The target is a sigma-70 family RNA polymerase sigma factor from Bacillaceae.

Target sequence, possibly a single domain of the protein: MKESLYRYLIKCSVAELPPEKQLFYNFVQDVEYAYEVQAETPDQYFDLLVKHHPYVQAAEHFQLPVETARNLMIEIEQEIRNAADNRMKQVYWLDYTQQVSAIEHSNKQYFFIGM

Starting binder, a nanobody (VHH), numbered sequentially along the chain like the target: QVQLVESGGGLVQAGDSLRLSCAASGRTFSFRLMGWFRQAPGKERERVASINDNGDSTDYADSVKGRFTISRDNAKRTLYLQMNTLKPEDTAVYYCAAKENYFGLYWGQGTQVTVSS

Predicted starting complex, target first:
Amino acid sequence: MKESLYRYLIKCSVAELPPEKQLFYNFVQDVEYAYEVQAETPDQYFDLLVKHHPYVQAAEHFQLPVETARNLMIEIEQEIRNAADNRMKQVYWLDYTQQVSAIEHSNKQYFFIGM
Amino acid sequence: QVQLVESGGGLVQAGDSLRLSCAASGRTFSFRLMGWFRQAPGKERERVASINDNGDSTDYADSVKGRFTISRDNAKRTLYLQMNTLKPEDTAVYYCAAKENYFGLYWGQGTQVTVSS
């Protein structure tokens, strides 16, 4: 699977989350990005993630117990993965239709979803 | 779910070699970063070695340079650590770690390496 397709499916999946979960997820991603910019090497990035896990910062920011923030992060990740898997099934379905034969029904489905 | 499972640990004597493996399960093996960490009793977990997605960038802790080699086989979804010339101070639980884009850091359960003199 190409990385660009996977990135797109993840972005779509995040956009479907409830607004509060999107805020939490985006905060965690922003912390990770800040670590990446701060780090000069991949090993320094690893060290920052291990020593200063972003969900701890999210817990402080959103005024949650640390364990609650950790569990929320796990829940959000599962929801994103599930949504991305469902979208990937849709991509495989369209590819299957093109390989076997053109189906008017599948073309109409793709057109509506692609909007 | 992504799962990381370490294997290859054991009890060996100083000067021996071991090869650790970390098998990744799940839909993808496009981890941006993978690494080996270790934790000895009473000490903090420390990074041993790290490797990027295609294997062209690696880093090692000073204490293991020249003795340990990290590698990955993306087709087999496996991370390796070749540990040569083992010393008693290498005794620790060794953990596989992986960072996937868009998600948090994943850890394995750990595998015990014990080096007796």

Every structure and every change in binding described here comes from prediction, not measurement.

Y102->S within CDR3 of the binder is predicted to strongly disfavor binding to the target. In the starting design, the Y102 ring lies against the target's Y6, R7 and I10, while its backbone hydrogen-bonds to the target's Y25. The serine mutant cannot be placed on the target with confidence. Serine keeps a hydroxyl but gives up the ring, which suggests that this helical patch needs a broad side chain to cover it. The starting design remains the running best.

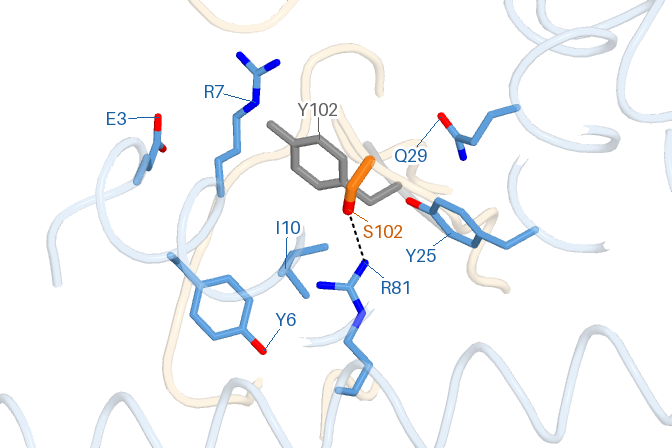
Y102->S beside the target's Y6, R7, I10 and Y25, with the old side chain in gray, the new one in orange and target residues in blue. In every panel, a dashed line is a polar contact in that particular model; some don't hold up in repeat predictions, and the text doesn't count them.

Of the two, the running best and the Y102->W mutant, neither is predicted to be the better binder. Tryptophan keeps the contacts with the target's R7 and I10 and the backbone hydrogen bond to Y25, though it no longer rests on Y6. A different aromatic ring can apparently do much the same job. With nothing gained, tyrosine stays.

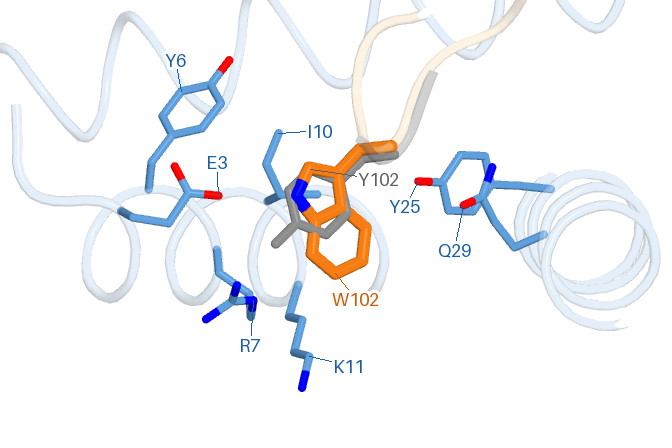
Y102->W with the target's Y6, R7, I10 and Y25.

The K99->R mutant's predicted grip on the target is much looser than before. K99, in CDR3, forms a salt bridge with the target's E32 and lies along its Y45 and L49. Arginine preserves the charge, yet the mutant has no dependable binding position. The site may suit lysine's slim chain and compact tip better than a wide, flat guanidinium group, so K99 is kept.

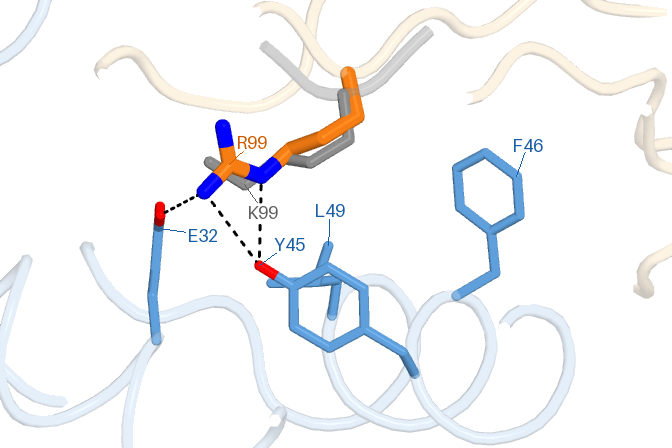
K99->R with the target's E32, Y45, F46 and L49.

S30->F together with Y102->W has a roughly neutral influence on predicted binding. S30, in CDR1, has no lasting contact with the target, whereas phenylalanine there reaches the target's M1, K2, E3 and Y6. The binder's W102 covers Y6, R7 and I10, and its backbone hydrogen-bonds to the target's Q29 as well as Y25. Since Y102->W alone is also neutral, the extra surface covered at the target's N-terminus seems to add little. Neither substitution is carried forward.

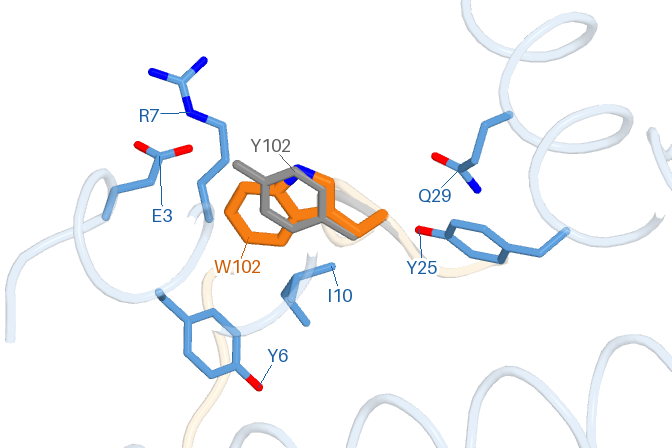
Y102->W with the target's E3, Y6, R7, I10, Y25 and Q29.

Between the running best and the mutant carrying R27->Y and G35->Y, the prediction finds no better binder. Both positions are in CDR1. Position 27 gives up a salt bridge with the target's D85 and only brushes its R81. Position 35, where glycine grazed the target's F46, now rests on that ring and hydrogen-bonds to D43.

Other binder residues shift as well. T28 gains a hydrogen bond to the target's R81, S50 trades its contact with F46 for a hydrogen bond to D43, and K99 reaches F46. Meanwhile R32 loses its salt bridge with the target's E36, and D59 comes away from D43. Gains and losses may cancel, and the running best is unchanged.

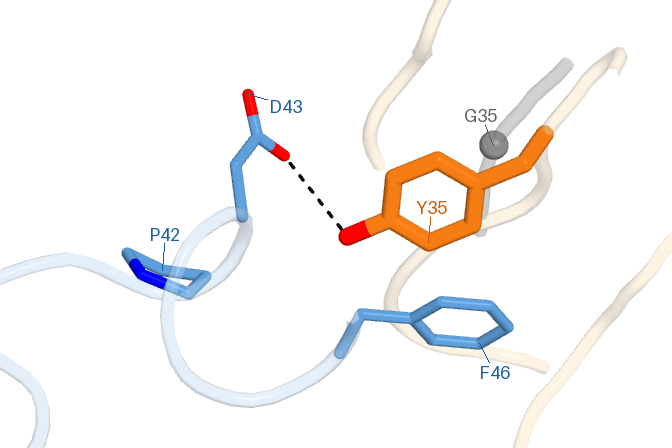
G35->Y with the target's P42, D43 and F46.

With E100->L and L105->D, both in CDR3, the binder's grip on the target is expected to be far looser. E100 normally forms a salt bridge with the target's R81, and L105 sits on its F46 and L49. No reliable complex emerges for the mutant. One substitution removes a charge partner and the other brings a carboxylate to a hydrophobic surface, so either could be responsible. Both are dropped.

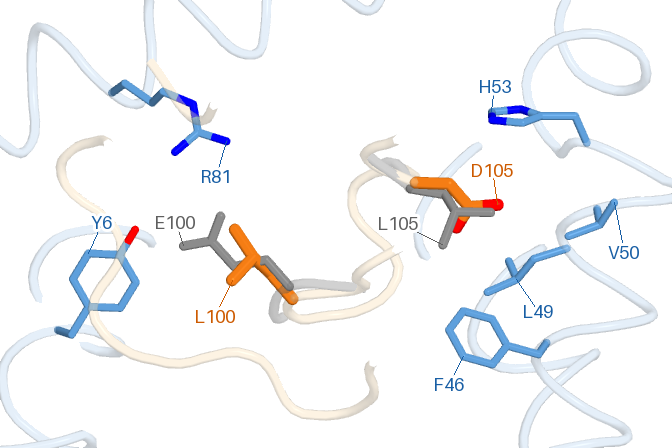
L105->D and E100->L, laid onto the earlier design's pose, with the target's F46, L49, V50 and R81.

N101->R and F103->K within CDR3 are together predicted to strongly disfavor binding. N101 only skims the target's E3, but F103 nestles among its I10, E77, I80 and R81. The mutant's position on the target is uncertain. Replacing that ring with a positive charge near the target's R81 is a plausible cause, although the effect of the binder's new R101 cannot be separated from it. Neither is kept.

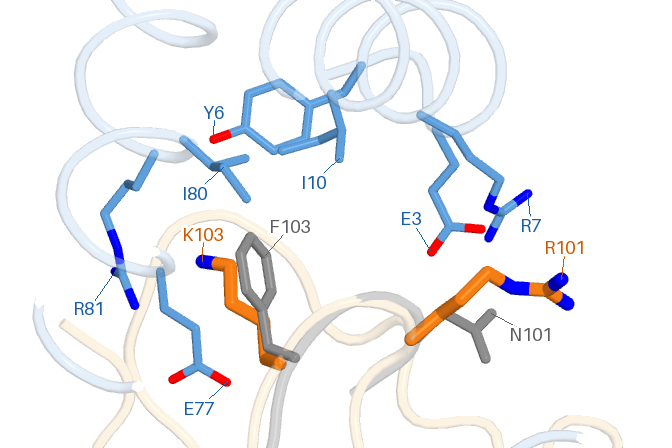
F103->K and N101->R with the target's E3, I10, E77, I80 and R81.

Of the running best and the mutant with D59->T and G104->I, the better predicted binder is the mutant. D59, in CDR2, holds a negative charge close to the target's D43. Threonine stays in contact but replaces that like-charge pairing with a hydrogen bond. In CDR3, isoleucine keeps the backbone hydrogen bond that G104 made to the target's E77 and adds side-chain contact with M73 and E77.

Relief of repulsion and a better filled interface are both reasonable explanations, and this mutant cannot tell them apart. It becomes the running best, carrying T59 and I104 forward.

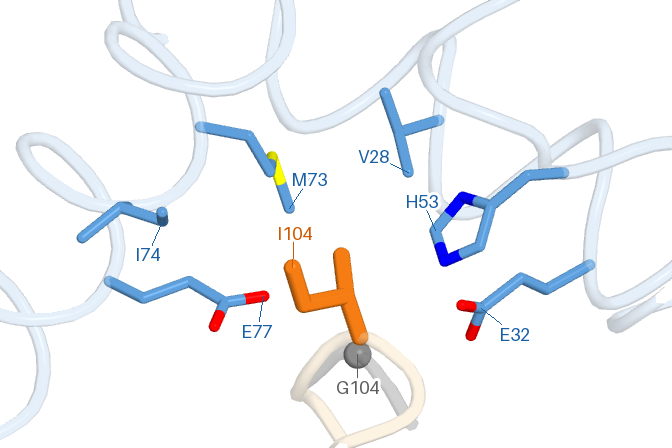
G104->I with the target's M73, I74 and E77.

The G35->M mutant's modelled grip on the target is much looser than that of the running best. The binder's G35 makes only glancing contact with the target's F46, and with methionine there the binder finds no convincing placement. Size alone is a poor explanation, since tyrosine was accommodated here alongside R27->Y. The contacts leave this result unexplained, and glycine stays.

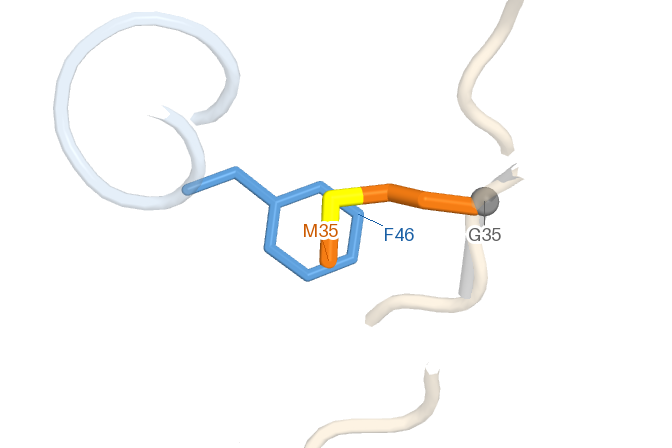
G35->M, laid onto the earlier design's pose, with the target's F46.

F103->P and L105->P within CDR3 are jointly predicted to disfavor binding by a wide margin. They remove the ring seated among the target's I10, E77, I80 and R81, and the leucine that now rests on its F46 and V50. The resulting complex is too uncertain to read contacts from. Proline also restricts the backbone, so placing one on each side of the binder's residue 104 may disturb its hydrogen bond to the target's E77. The pair is discarded.

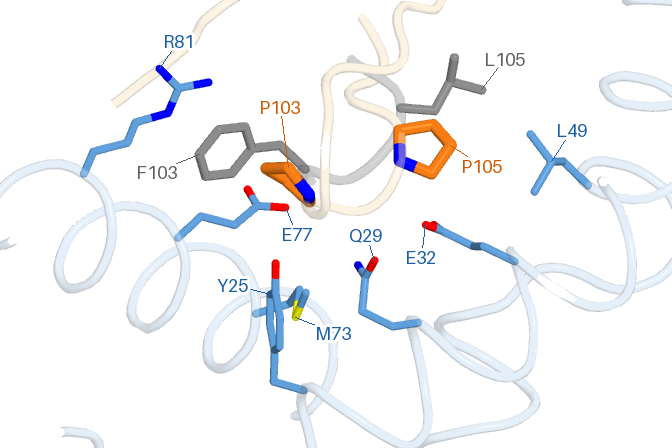
F103->P and L105->P with the target's L49, M73, E77 and R81.

Of the running best and the L105->V mutant, the better predicted binder is by far the running best. Leucine contacts the target's F46 and V50, whereas valine contacts F46 and L49. That modest shift does not account for so large a loss. Valine is shorter and branches closer to the backbone, so it may fill the space less well or alter the shape of CDR3. L105 is retained.

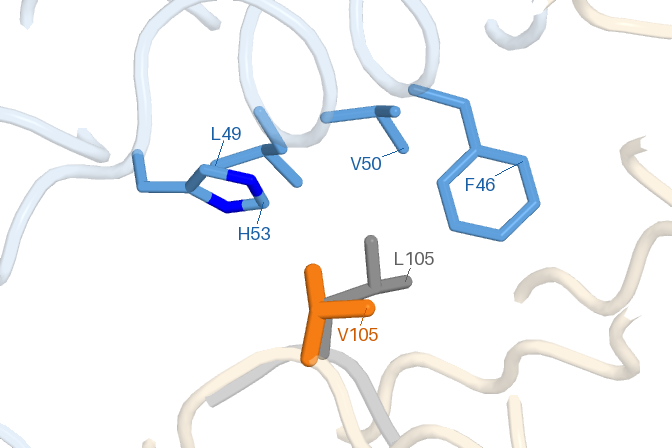
L105->V with the target's F46, L49 and V50.

With G35->I and S50->R, the predicted grip on the target is about as tight as before. In CDR2, arginine turns the hydrogen bond between S50 and the target's D43 into a salt bridge and keeps the contact with F46. Isoleucine at binder position 35 only grazes the target's V50.

Elsewhere, the binder's framework R45 reaches the target's V50 and hydrogen-bonds to its backbone, and K99 meets F46. Against this, the binder's R32, L33 and F37 lose their contacts with the target's E36, P42 and F46, respectively. The interface appears rearranged without being improved, and neither substitution is adopted.

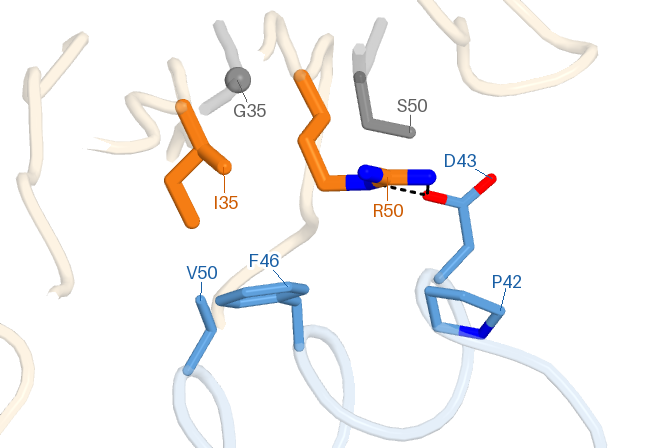
S50->R and G35->I with the target's P42, D43, F46 and V50.

F103->I within CDR3 is predicted to strongly disfavor binding to the target. The phenylalanine spans the target's I10, E77, I80 and R81, and the isoleucine mutant has no well-defined binding position. Because this substitution is made alone, it shows that hydrophobic character is not enough here. The site probably needs the reach and flat face of the ring, so F103 stays.

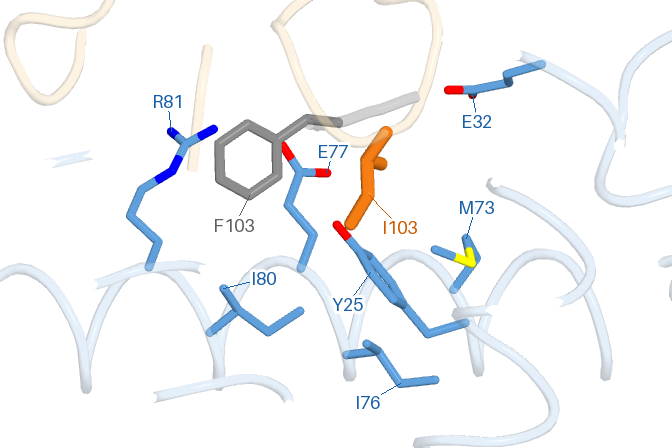
F103->I with the target's M73, E77, I80 and R81.

Between the running best and the I104->S mutant, the better binder is predicted to be the mutant. Serine keeps the contact with the target's M73 and the backbone hydrogen bond to E77. Where isoleucine merely leaned against E77, serine's hydroxyl forms a hydrogen bond with it. A small donor seems a better neighbor for this carboxylate than a bulky hydrocarbon. The mutant, with T59 and S104, becomes the running best.

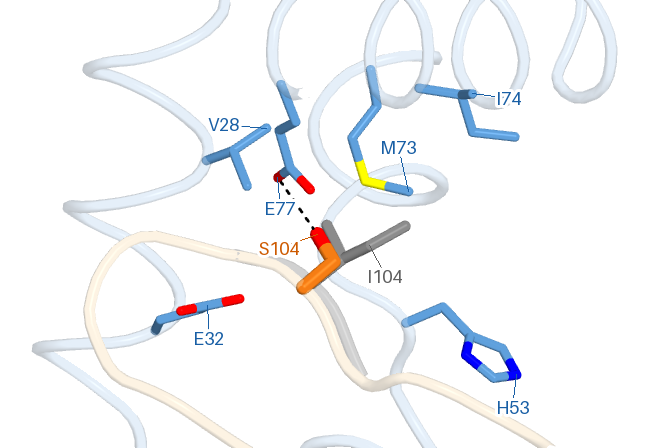
I104->S with the target's M73, I74 and E77.

The mutant carrying L33->G and Y102->F has a looser predicted grip on the target than before. L33, in CDR1, covers the target's P42 and F46. Glycine leaves only a faint contact with F46, and the binder's A97 loses touch with that ring too. At position 102, phenylalanine lacks the hydrogen bond that tyrosine now makes to the target's E3 and comes off Y6, while keeping R7, I10 and the backbone bond to Y25. Both substitutions remove contacts, so neither can be blamed alone, and both are set aside.

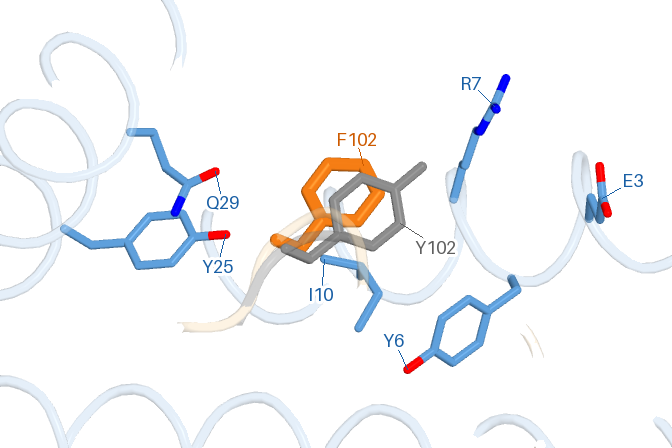
Y102->F with the target's E3, Y6, R7, I10 and Y25.

R27->Q in CDR1 combined with S50->A in CDR2 is expected to disfavor binding. Glutamine exchanges the contact and salt bridge with the target's D85 for a backbone hydrogen bond to its R81. Alanine still meets the target's F46 but cannot hydrogen-bond to D43. The binder's F29 gains contact with the target's Y6, while Y102 loses its bond to E3. The lost polar pairings may add up, although the D85 salt bridge was also absent from the neutral mutant with R27->Y and G35->Y. R27 and S50 stay.

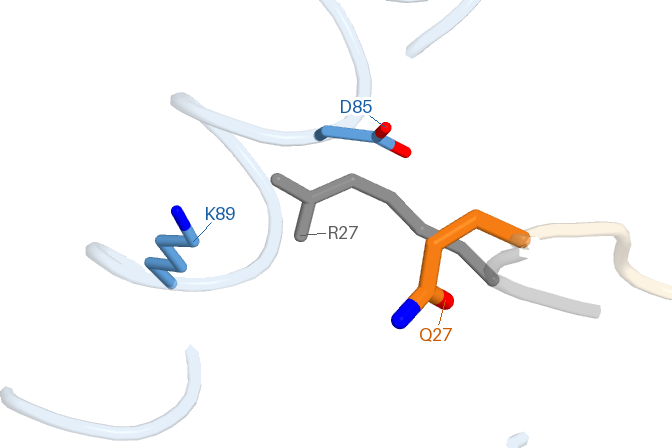
R27->Q with the target's D85 and K89.

Of the running best and the mutant with R32->Y and L33->P in CDR1, the prediction favors the running best. Tyrosine replaces the salt bridge to the target's E36 with a contact on P42, and proline shifts from the target's P42 and F46 to Y45 and F46. In CDR3, the binder's Y102 loses its hydrogen bond to the target's E3, and S104 comes away from M73. Earlier mutants lost the E36 salt bridge at no net cost, so a wider change in how the binder sits may contribute. Neither substitution is kept.

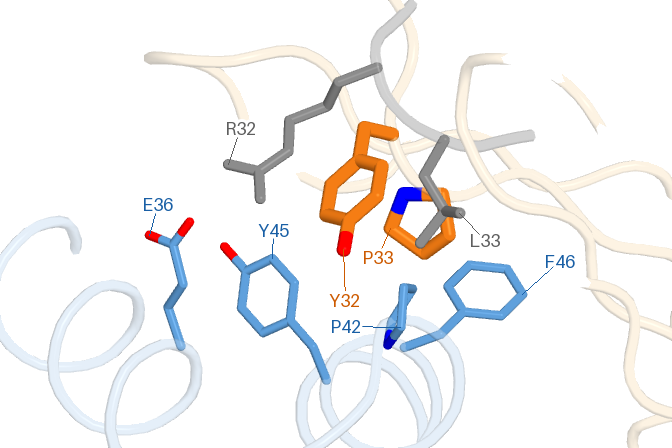
L33->P and R32->Y with the target's E36, P42, Y45 and F46.

With A97->I and Y102->F in CDR3, the modelled grip on the target is no tighter or looser than before. Isoleucine touches the target's F46 just as alanine does. Phenylalanine loses the hydrogen bond to the target's E3 but keeps Y6, R7, I10 and the backbone bond to Y25. The tyrosine hydroxyl therefore looks dispensable, and L33->G becomes the likelier cause of the earlier loss with Y102->F, unless isoleucine is compensating here. The running best is unchanged.

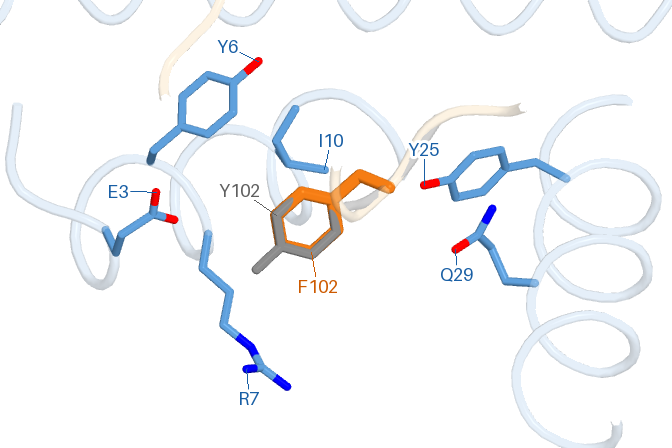
Y102->F with the target's E3, Y6, R7, I10, Y25 and Q29.

F103->E and S104->G within CDR3 are together predicted to strongly disfavor binding. Glutamate forms a salt bridge with the target's R81 but gives up the ring's snug fit among I10, E77, I80 and R81. Glycine keeps only the backbone hydrogen bond to the target's E77, losing the side-chain bond and the contact with M73. The binder's Y102 also disengages from the target's E3 and Y6. The two effects are not separated, but the new salt bridge evidently does not make up for what is lost, and both substitutions are dropped.

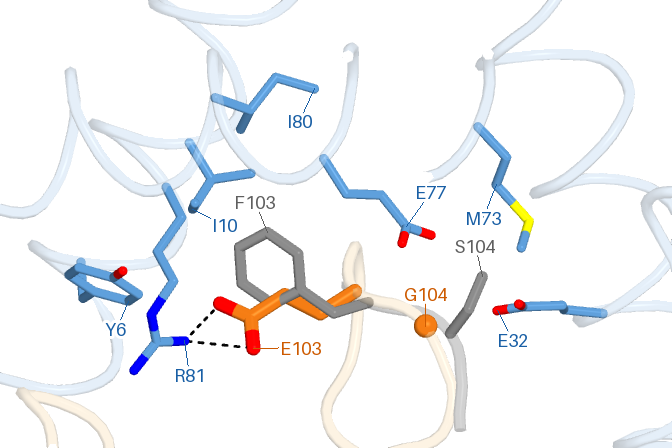
F103->E and S104->G with the target's I10, M73, E77, I80 and R81.

The best design overall differs from the start by D59->T and G104->S. It is predicted to bind far better than the starting nanobody, with a confidently modelled interface.

Final binder sequence: QVQLVESGGGLVQAGDSLRLSCAASGRTFSFRLMGWFRQAPGKERERVASINDNGDSTTYADSVKGRFTISRDNAKRTLYLQMNTLKPEDTAVYYCAAKENYFSLYWGQGTQVTVSS

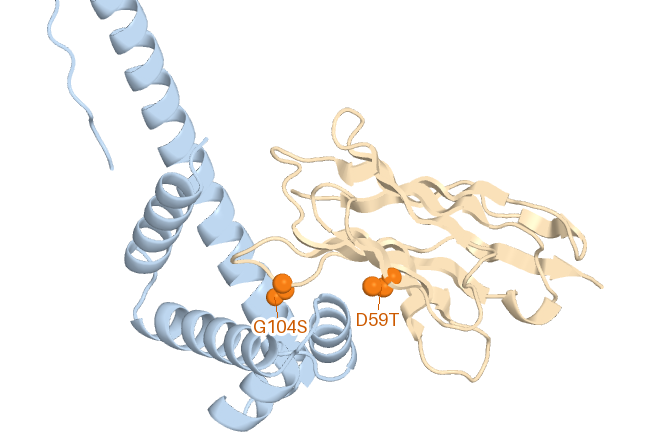
The whole final complex, with the target in pale blue, the binder in pale orange and the side chains that differ from the start as orange spheres.

Against this target, the predictions favor a binder whose CDR3 fits closely against the helices. They favor lysine at 99 to pair with the target's E32, an aromatic ring at 102 over its Y6, R7 and I10, phenylalanine at 103 among its I10, E77, I80 and R81, and leucine at 105 on its F46 and V50. At 104, serine is preferred to isoleucine, probably because both its side chain and its backbone hydrogen-bond to the target's E77.

Around this core, the favored design covers the target's F46 with L33, F37 and A97. It meets the acidic D43 with hydrogen bonds from S50 and T59, and both D43 and D47 with salt bridges from R47. The binder's R27, R32 and E100 pair with the target's D85, E36 and R81, though none of these pairings is tested alone.

The predictions argue against serine at binder position 102, methionine at 35, and even the conservative K99->R, F103->I and L105->V. Mutants with charged residues or prolines at 103 or 105 also fare badly, always in combination with another substitution, and an acidic side chain facing the target's D43 is probably best avoided. Added bulk at binder positions 30, 35, 50 and 97 brings no predicted gain in the combinations tried.